# Editing a minibinder against ribosomal protein bL17

The target is bL17, a protein of the large ribosomal subunit of Halorhodospira halophila. Its binding site spans several strands and a nearby helix, mixing hydrophobic and charged side chains with exposed backbone.

Target sequence: MRHRKAGRHLNRDNAHRKAMFKNLAAALFREEEIRTTVPKAKELRRVAEPLITLAKEDTTANRRLAFARLRDKEMVTKLFEELGPHFKERPGGYMRILRCGFRKGDGAPMALVQLVDREEAIAARRETEEDAEETAEA

The binder has 89 residues and meets the site with its second and third helices.

Starting binder sequence: GVEEKRKELEEEKEKILEEAREITKEILEMARKGESLDKINKKYEEFFDLYYEYGSLLNKLGLGKEYEKFLKEYMKVQKEVVKERKRRR

Predicted complex (target, then binder):
């Protein structure tokens, strides 16, 4: 059964796409910003934002559902214990997509994907690095 | 004191914003001239170095709406950059 109809090739490609988007979503939750192609960034929004919405209500059933989709125990923990509570009062729109250049080789348009309202966490991390530098100078 | 530090942060903010706008214009001009992807991408890296500094300053100053305005301006130009790259292919 080596050559299937075009639909079967698309189904195999869909399984690989789903695994890739699981990995991209986990990376986004871990790093809170990632770089990928613009089309992948747009599809990542459709995968990742429902998971953040799910994490606003911390129940065993919701943790199991998130794990089934994400397959990353550490990121499910972060999702429910940190990101869900952080975004609890926000009705949606947890991600920002910024165009950030072109990939070498094929010139694909690239995007920086960030979790919104995490600028304070990013700034606090940068301030900690700056304070450490000031202390070292003194 | 504190008032003097805030004034210094406001001045630094305006310098970063102006430099970021200049780099954004340069990226568009480079796309129009057909510069290599390597050169254009180096300019994007310069822009994002400023982007992170600007975000940190706006957080210190409490100016989150300015960040969104800045990003809207940037993204408008980026749509033109993509159009220019496609037109040359």
């Amino acid at each position: 059964m080596r050559h299937r109809k075009a639909g079967r090739h698309l189904n195999r490609d869909n399984a690989h796409r789903k695994a890739m988007f699981k990995n991209l979503a986990a990376a986004l939750f871990r790093e809170e910003e990632i770089r990928t192609t613009v089309p992948k960034a747009k599809e990542l929004r459709r995968v990742a934002e429902p998971l953040i919405t799910l994490a606003k209500e911390d129940t065993t059933a919701n943790r199991r559902l998130a794990f089934a989709r994400l397959r990353d125990k550490e990121m499910v923990t972060k999702l429910f214990e940190e990101l869900g509570p952080h975004f609890k009062e926000r009705p949606g729109g947890y991600m920002r997509i910024l165009r950030c250049g072109f990939r070498k080789g094929d010139g694909a348009p690239m995007a920086l994907v960030q979790l919104v309202d995490r600028e304070e966490a990013i700034a606090a991390r940068r301030e900690t690095e700056e304070d450490a530098e000031e202390t070292a100078e003194a | 004191g504190v008032e003097e530090k805030r004034k210094e942060l406001e001045e630094e903010k305006e310098k970063i914003l102006e430099e970021a706008r200049e780099i954004t214009k340069e990226i568009l001009e480079m796309a129009r001239k057909g510069e290599s992807l390597d050169k254009i991408n180096k300019k994007y890296e310069e822009f994002f170095d400023l982007y992170y500094e600007y975000g940190s300053l706006l957080n210190k100053l409490g100016l989150g709406k300015e960040y969104e305005k800045f990003l809207k301006e940037y993204m408008k130009v980026q749509k033109e950059v993509v159009k220019e790259r496609k037109r040359r292919r």

All structures and binding effects described here are computed, and none is measured. Each trial edits the current lead, the best binder so far, and an edit is carried forward only if it improves predicted binding.

## Trial 1: E68D

Binder E68, in helix 3, has no steady contact with the target. From what the model says, E68D likely has no effect on binding. The shorter aspartate keeps the charge and also finds no partner, which probably explains the tie.

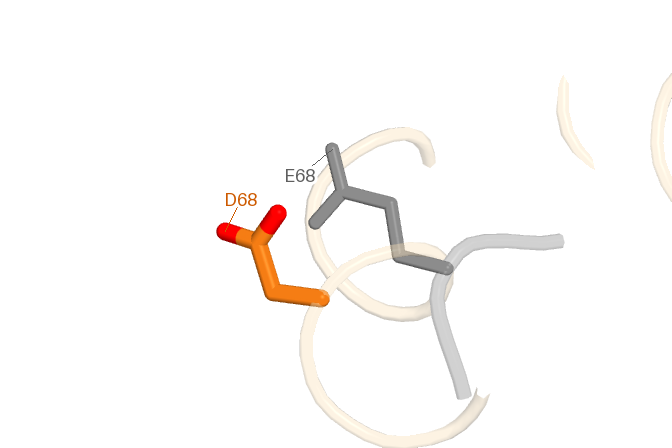
E68D, with the old side chain gray and the new one orange; target residues, blue in close-ups, are too distant to appear here. The close-ups each come from a single predicted structure, whose polar contacts are dashed; some don't hold up in repeat predictions, and the text doesn't count them.

## Trial 2: L37F

Binder L37, in helix 2, rests against target F102. Under L37F, predicted binding is impaired. The ring still meets F102 and also reaches target G107, so lost contact is not the explanation; its bulk may fit less comfortably.

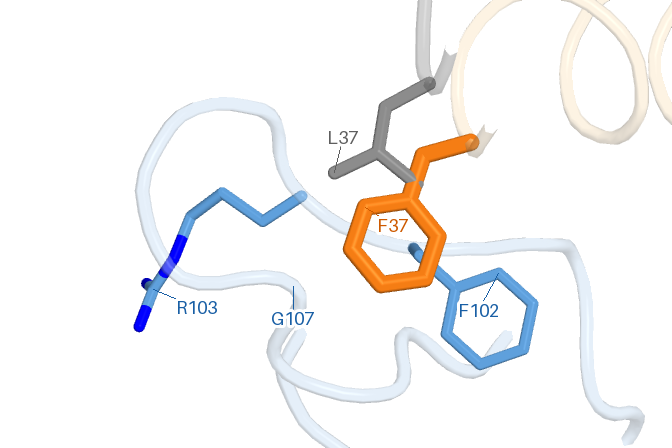
L37F with target F102, R103 and G107.

## Trial 3: Y52F

Binder Y52, in helix 2, lies against target E33 and R126 and hydrogen-bonds to E33. In the model, Y52F strongly disfavors complex formation. Phenylalanine keeps both neighbors and adds target L112, but lacks the hydroxyl, suggesting that packing cannot replace the hydrogen bond.

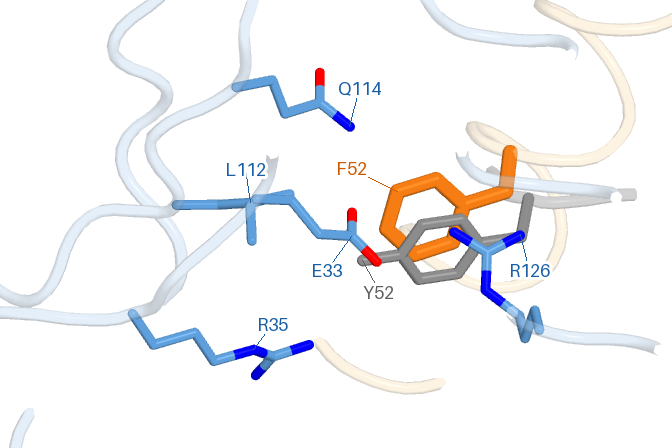
Y52F with target E33, R35, L112, Q114 and R126.

## Trial 4: V81E

Binder V81, in helix 3, touches target F102. Relative to the current lead, V81E is predicted to be highly detrimental to binding. No reliable bound arrangement emerges, perhaps because burying a carboxylate against an aromatic ring is costly.

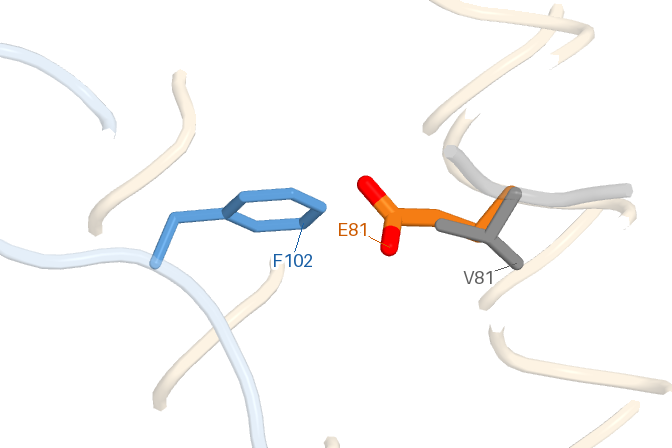
V81E, overlaid on the earlier design's pose, with target F102.

## Trial 5: N41Q

Binder N41, in helix 2, hydrogen-bonds to the backbone of target F102. Computed affinity after N41Q stands far below that of the current lead. The binder's placement becomes uncertain. Glutamine offers the same amide, but its extra methylene may put that group out of register with the backbone.

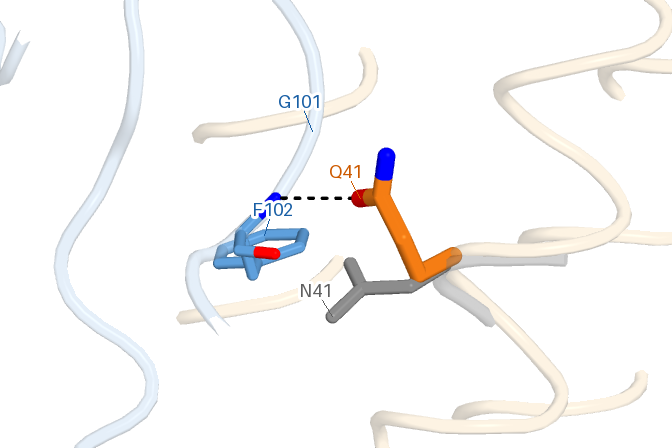
N41Q with target G101 and F102.

## Trial 6: G64K

Binder G64, in helix 3, makes no lasting target contact. The prediction classes G64K as affinity-enhancing. Lysine forms a salt bridge with target D117, which apparently outweighs the nearby positive charge of target R90. Replacing glycine may also steady the helix. This variant becomes the current lead.

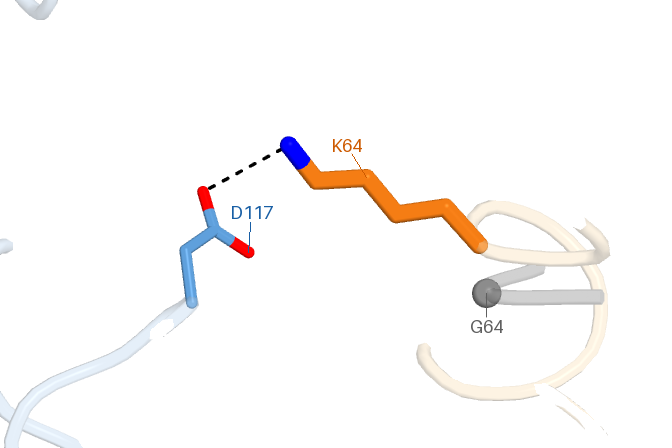
G64K with target D117.

## Trial 7: G55R

Binder G55, in helix 2, has no steady partner on the target. According to the model, G55R likely enhances binding, and it joins the current lead.

Arginine forms a salt bridge with target E33 and lies along target E119, though close to the positive target R126. Binder Y52 leaves E33 to hydrogen-bond with target R35, binder E68 gains a salt bridge with target R96, and binder Y51 loses its packing against target Q114. The benefit may come from this whole rearranged network.

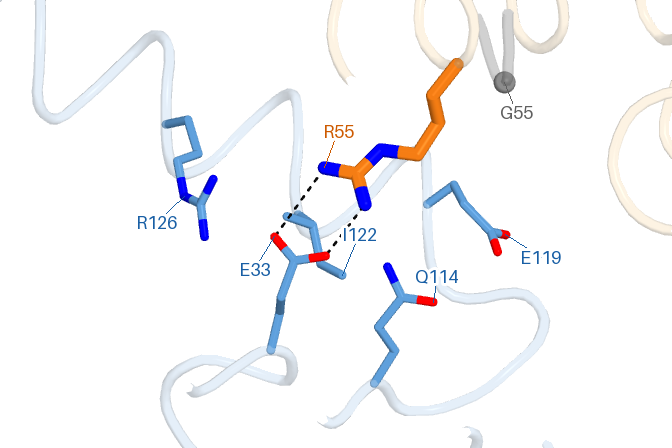
G55R with target E33, Q114, E119, I122 and R126.

## Trial 8: R85F

Binder R85, in helix 3, leans on target F102. R85F is expected to leave complex formation essentially unaffected, so arginine stays. The new ring meets F102, and binder N41 gains packing there too. Either side chain seems to offer enough nonpolar surface.

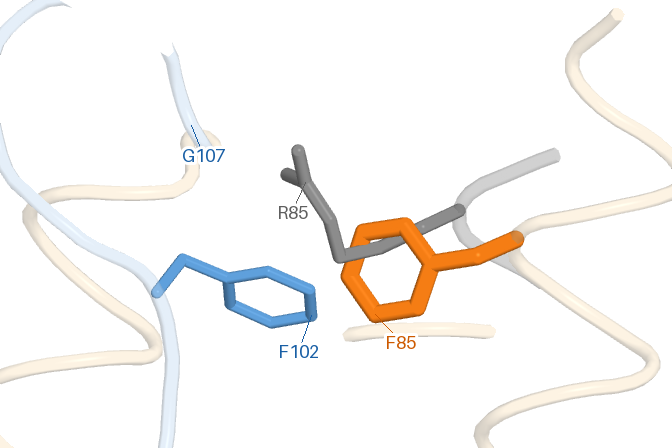
R85F with target F102 and G107.

## Trial 9: Y67I

Binder Y67, in helix 3, sits against target E119. Y67I is predicted to be about neutral for binding and is not kept. Isoleucine holds the same contact, suggesting that the ring is dispensable. Binder N41 and M75 gain packing on target F102 and R96, respectively, while binder E68 loses its salt bridge.

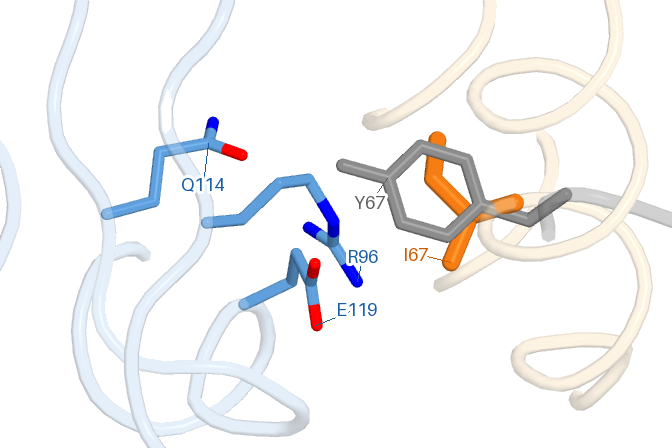
Y67I with target R96, Q114 and E119.

## Trial 10: E68A

Binder E68 now pairs with target R96, while lying near the acidic target D117 and E119. Modelled affinity after E68A falls below that of the current lead. Alanine makes no steady contact, so the lost salt bridge is a plausible cause, although Y67I loses it without penalty. The earlier E68D keeps the charge and has no bridge to lose.

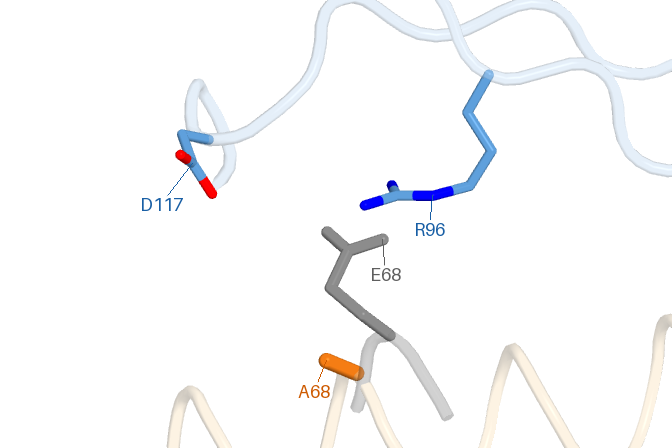
E68A with target R96 and D117.

## Trial 11: Y44F

Binder Y44, in helix 2, covers target C100, G101 and F102. The model classes Y44F as strongly affinity-reducing. The ring keeps these contacts, so they do not explain the result. Among shifts elsewhere, target R35 loses its hydrogen bond with binder Y52 and engages binder E45 and F48, while binder V82 leaves target R99. The hydroxyl may help seat the helix.

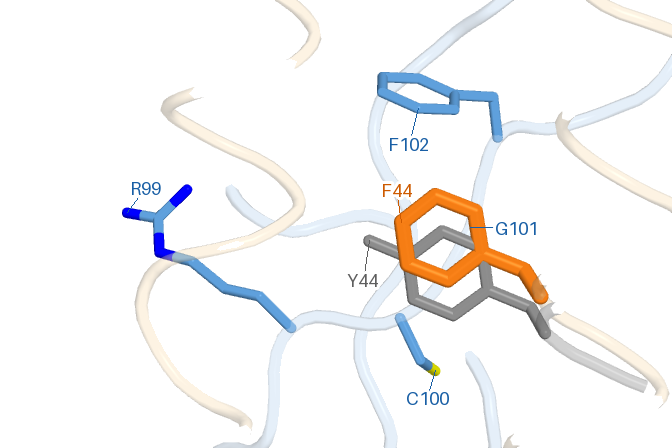
Y44F with target R99, C100, G101 and F102.

## Trial 12: R55K

Binder R55 pairs with target E33 and touches target E119. From what the model says, R55K likely diminishes binding sharply. Lysine keeps the E119 contact but loses the salt bridge, and binder Y52 returns from target R35 to E33. Positive charge alone seems insufficient without arginine's reach and broad guanidinium group.

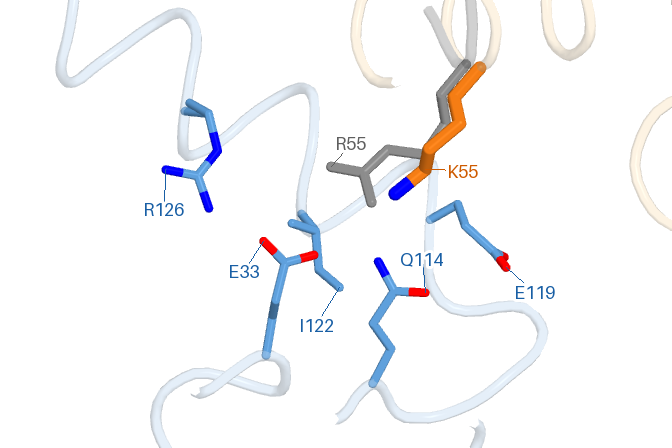
R55K with target E33, Q114, E119, I122 and R126.

## Trial 13: Q78D

Binder Q78, in helix 3, lies against target R99. Predicted binding under Q78D is severely impaired. Aspartate still touches R99 but forms no salt bridge, and binder Y52 gains contact with target L112. These contacts leave the loss unexplained; partly burying an unpaired charge is one possibility.

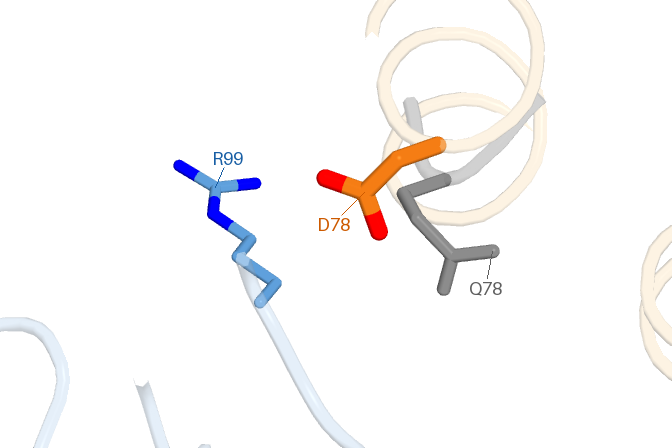
Q78D with target R99.

## Trial 14: Y67N

Binder Y67 still rests on target E119. In the model, Y67N favors complex formation, and it enters the current lead.

Asparagine hydrogen-bonds to E119, and binder N59 now packs against that residue and bonds to its backbone. Binder N41 gains packing on target F102, while binder E68 loses its salt bridge. Since isoleucine only ties with tyrosine, the new hydrogen bonds are a likelier cause than smaller size alone.

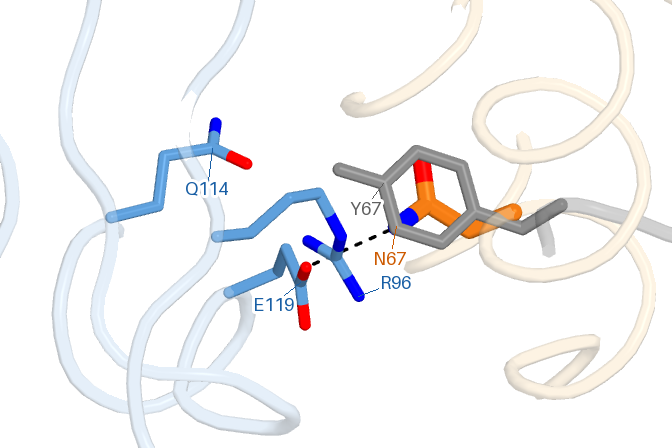
Y67N with target R96, Q114 and E119.

## Trial 15: R55M

Binder R55 bridges to target E33, beside target E119 and R126. Relative to the current lead, R55M is predicted to be detrimental to binding. Methionine touches E119 and avoids repelling R126, but forfeits the bridge, and binder Y52 again switches to E33. The missing bridge probably hurts both methionine and lysine, though the contacts do not settle why lysine's loss is larger.

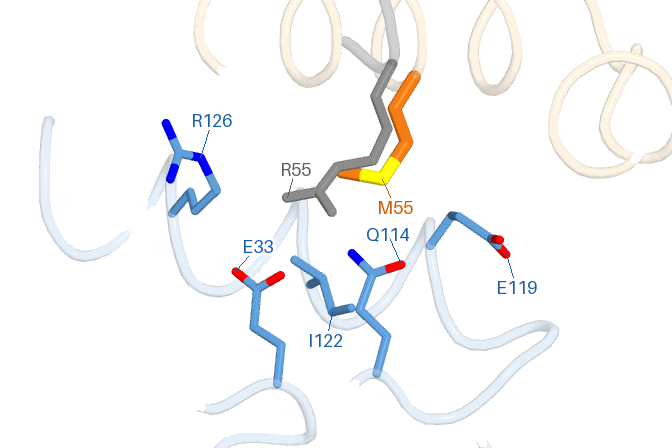
R55M with target E33, Q114, E119, I122 and R126.

## Trial 16: Y44L

In the current lead, binder Y44 lies over target C100 and G101. Expected affinity after Y44L stands far below that of the lead. Leucine only grazes these residues. Given that phenylalanine also fares poorly, the position seems to need both ring and hydroxyl.

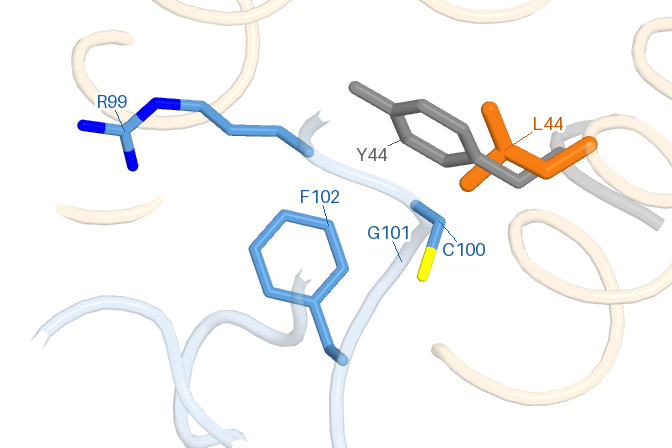
Y44L with target R99, C100, G101 and F102.

## Trial 17: I40D

Binder I40, in helix 2, now just brushes target F102. The prediction classes I40D as strongly affinity-reducing. The variant cannot be placed reliably on the target. With so little direct contact to lose, aspartate may instead disturb the binder's own hydrophobic packing.

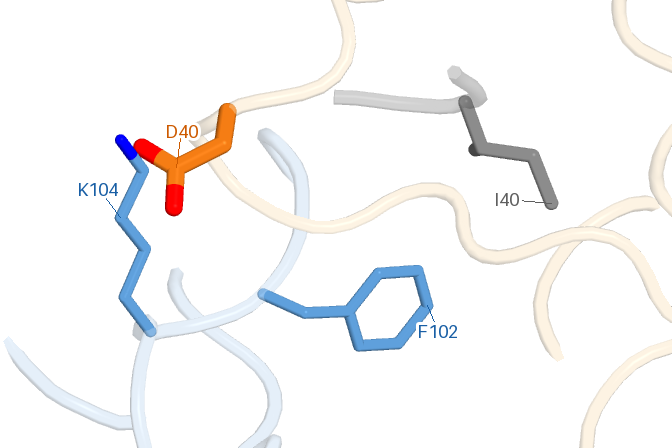
I40D, overlaid on the earlier design's pose, with target F102 and K104.

## Trial 18: K64E

Binder K64 now lies against target E120 and forms its salt bridge there. According to the model, K64E likely diminishes binding greatly. Glutamate stays beside E120, and binder N59 loses its hold on target E119. Turning attraction into repulsion is the probable cause.

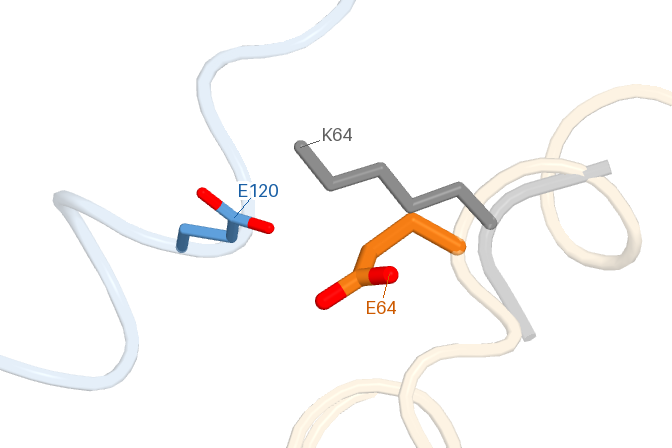
K64E with target E120.

## The final design: G55R/G64K/Y67N

The best design carries G55R/G64K/Y67N. It is predicted to bind far better than the starting design, and its interface is modelled with confidence.

Final binder sequence: GVEEKRKELEEEKEKILEEAREITKEILEMARKGESLDKINKKYEEFFDLYYEYRSLLNKLGLKKENEKFLKEYMKVQKEVVKERKRRR

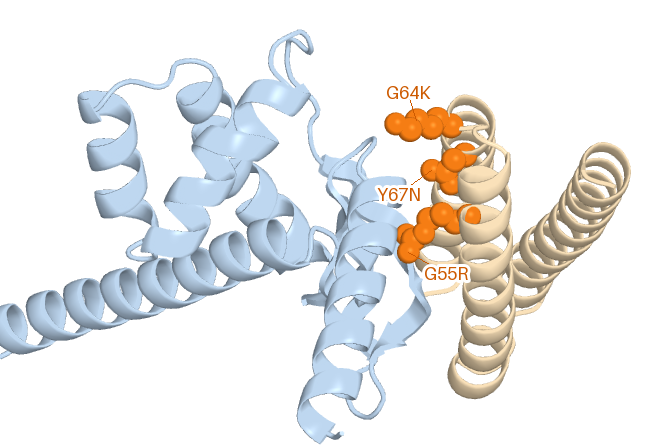
The final complex, with the target pale blue, the binder pale orange and the side chains that differ from the start as orange spheres.

## What this target wants from a binder

Over the strands, the predictions favor close nonpolar packing with well-placed polar groups. On the binder, this means leucine at 37 and asparagine at 41 against target F102, tyrosine at 44 over target C100 and G101, and glutamine at 78 against target R99. Binder F48, L71, Y74 and M75 surround target L98, although no trial tests them.

Around the target's acidic residues, the predictions favor salt bridges and hydrogen bonds: arginine at 55 for target E33, lysine at 64 for target D117 or E120, and asparagine at 67, supported by binder N59, for target E119. Tyrosine at 52 supplies a hydroxyl for target E33 or R35.

The predictions disfavor acidic replacements at binder positions 40, 64, 78 and 81, removing the hydroxyl at 44 or 52, a ring at 37, a longer amide at 41, and alanine at 68. Position 85 accepts either arginine or phenylalanine, but elsewhere even conservative edits can carry a large predicted cost.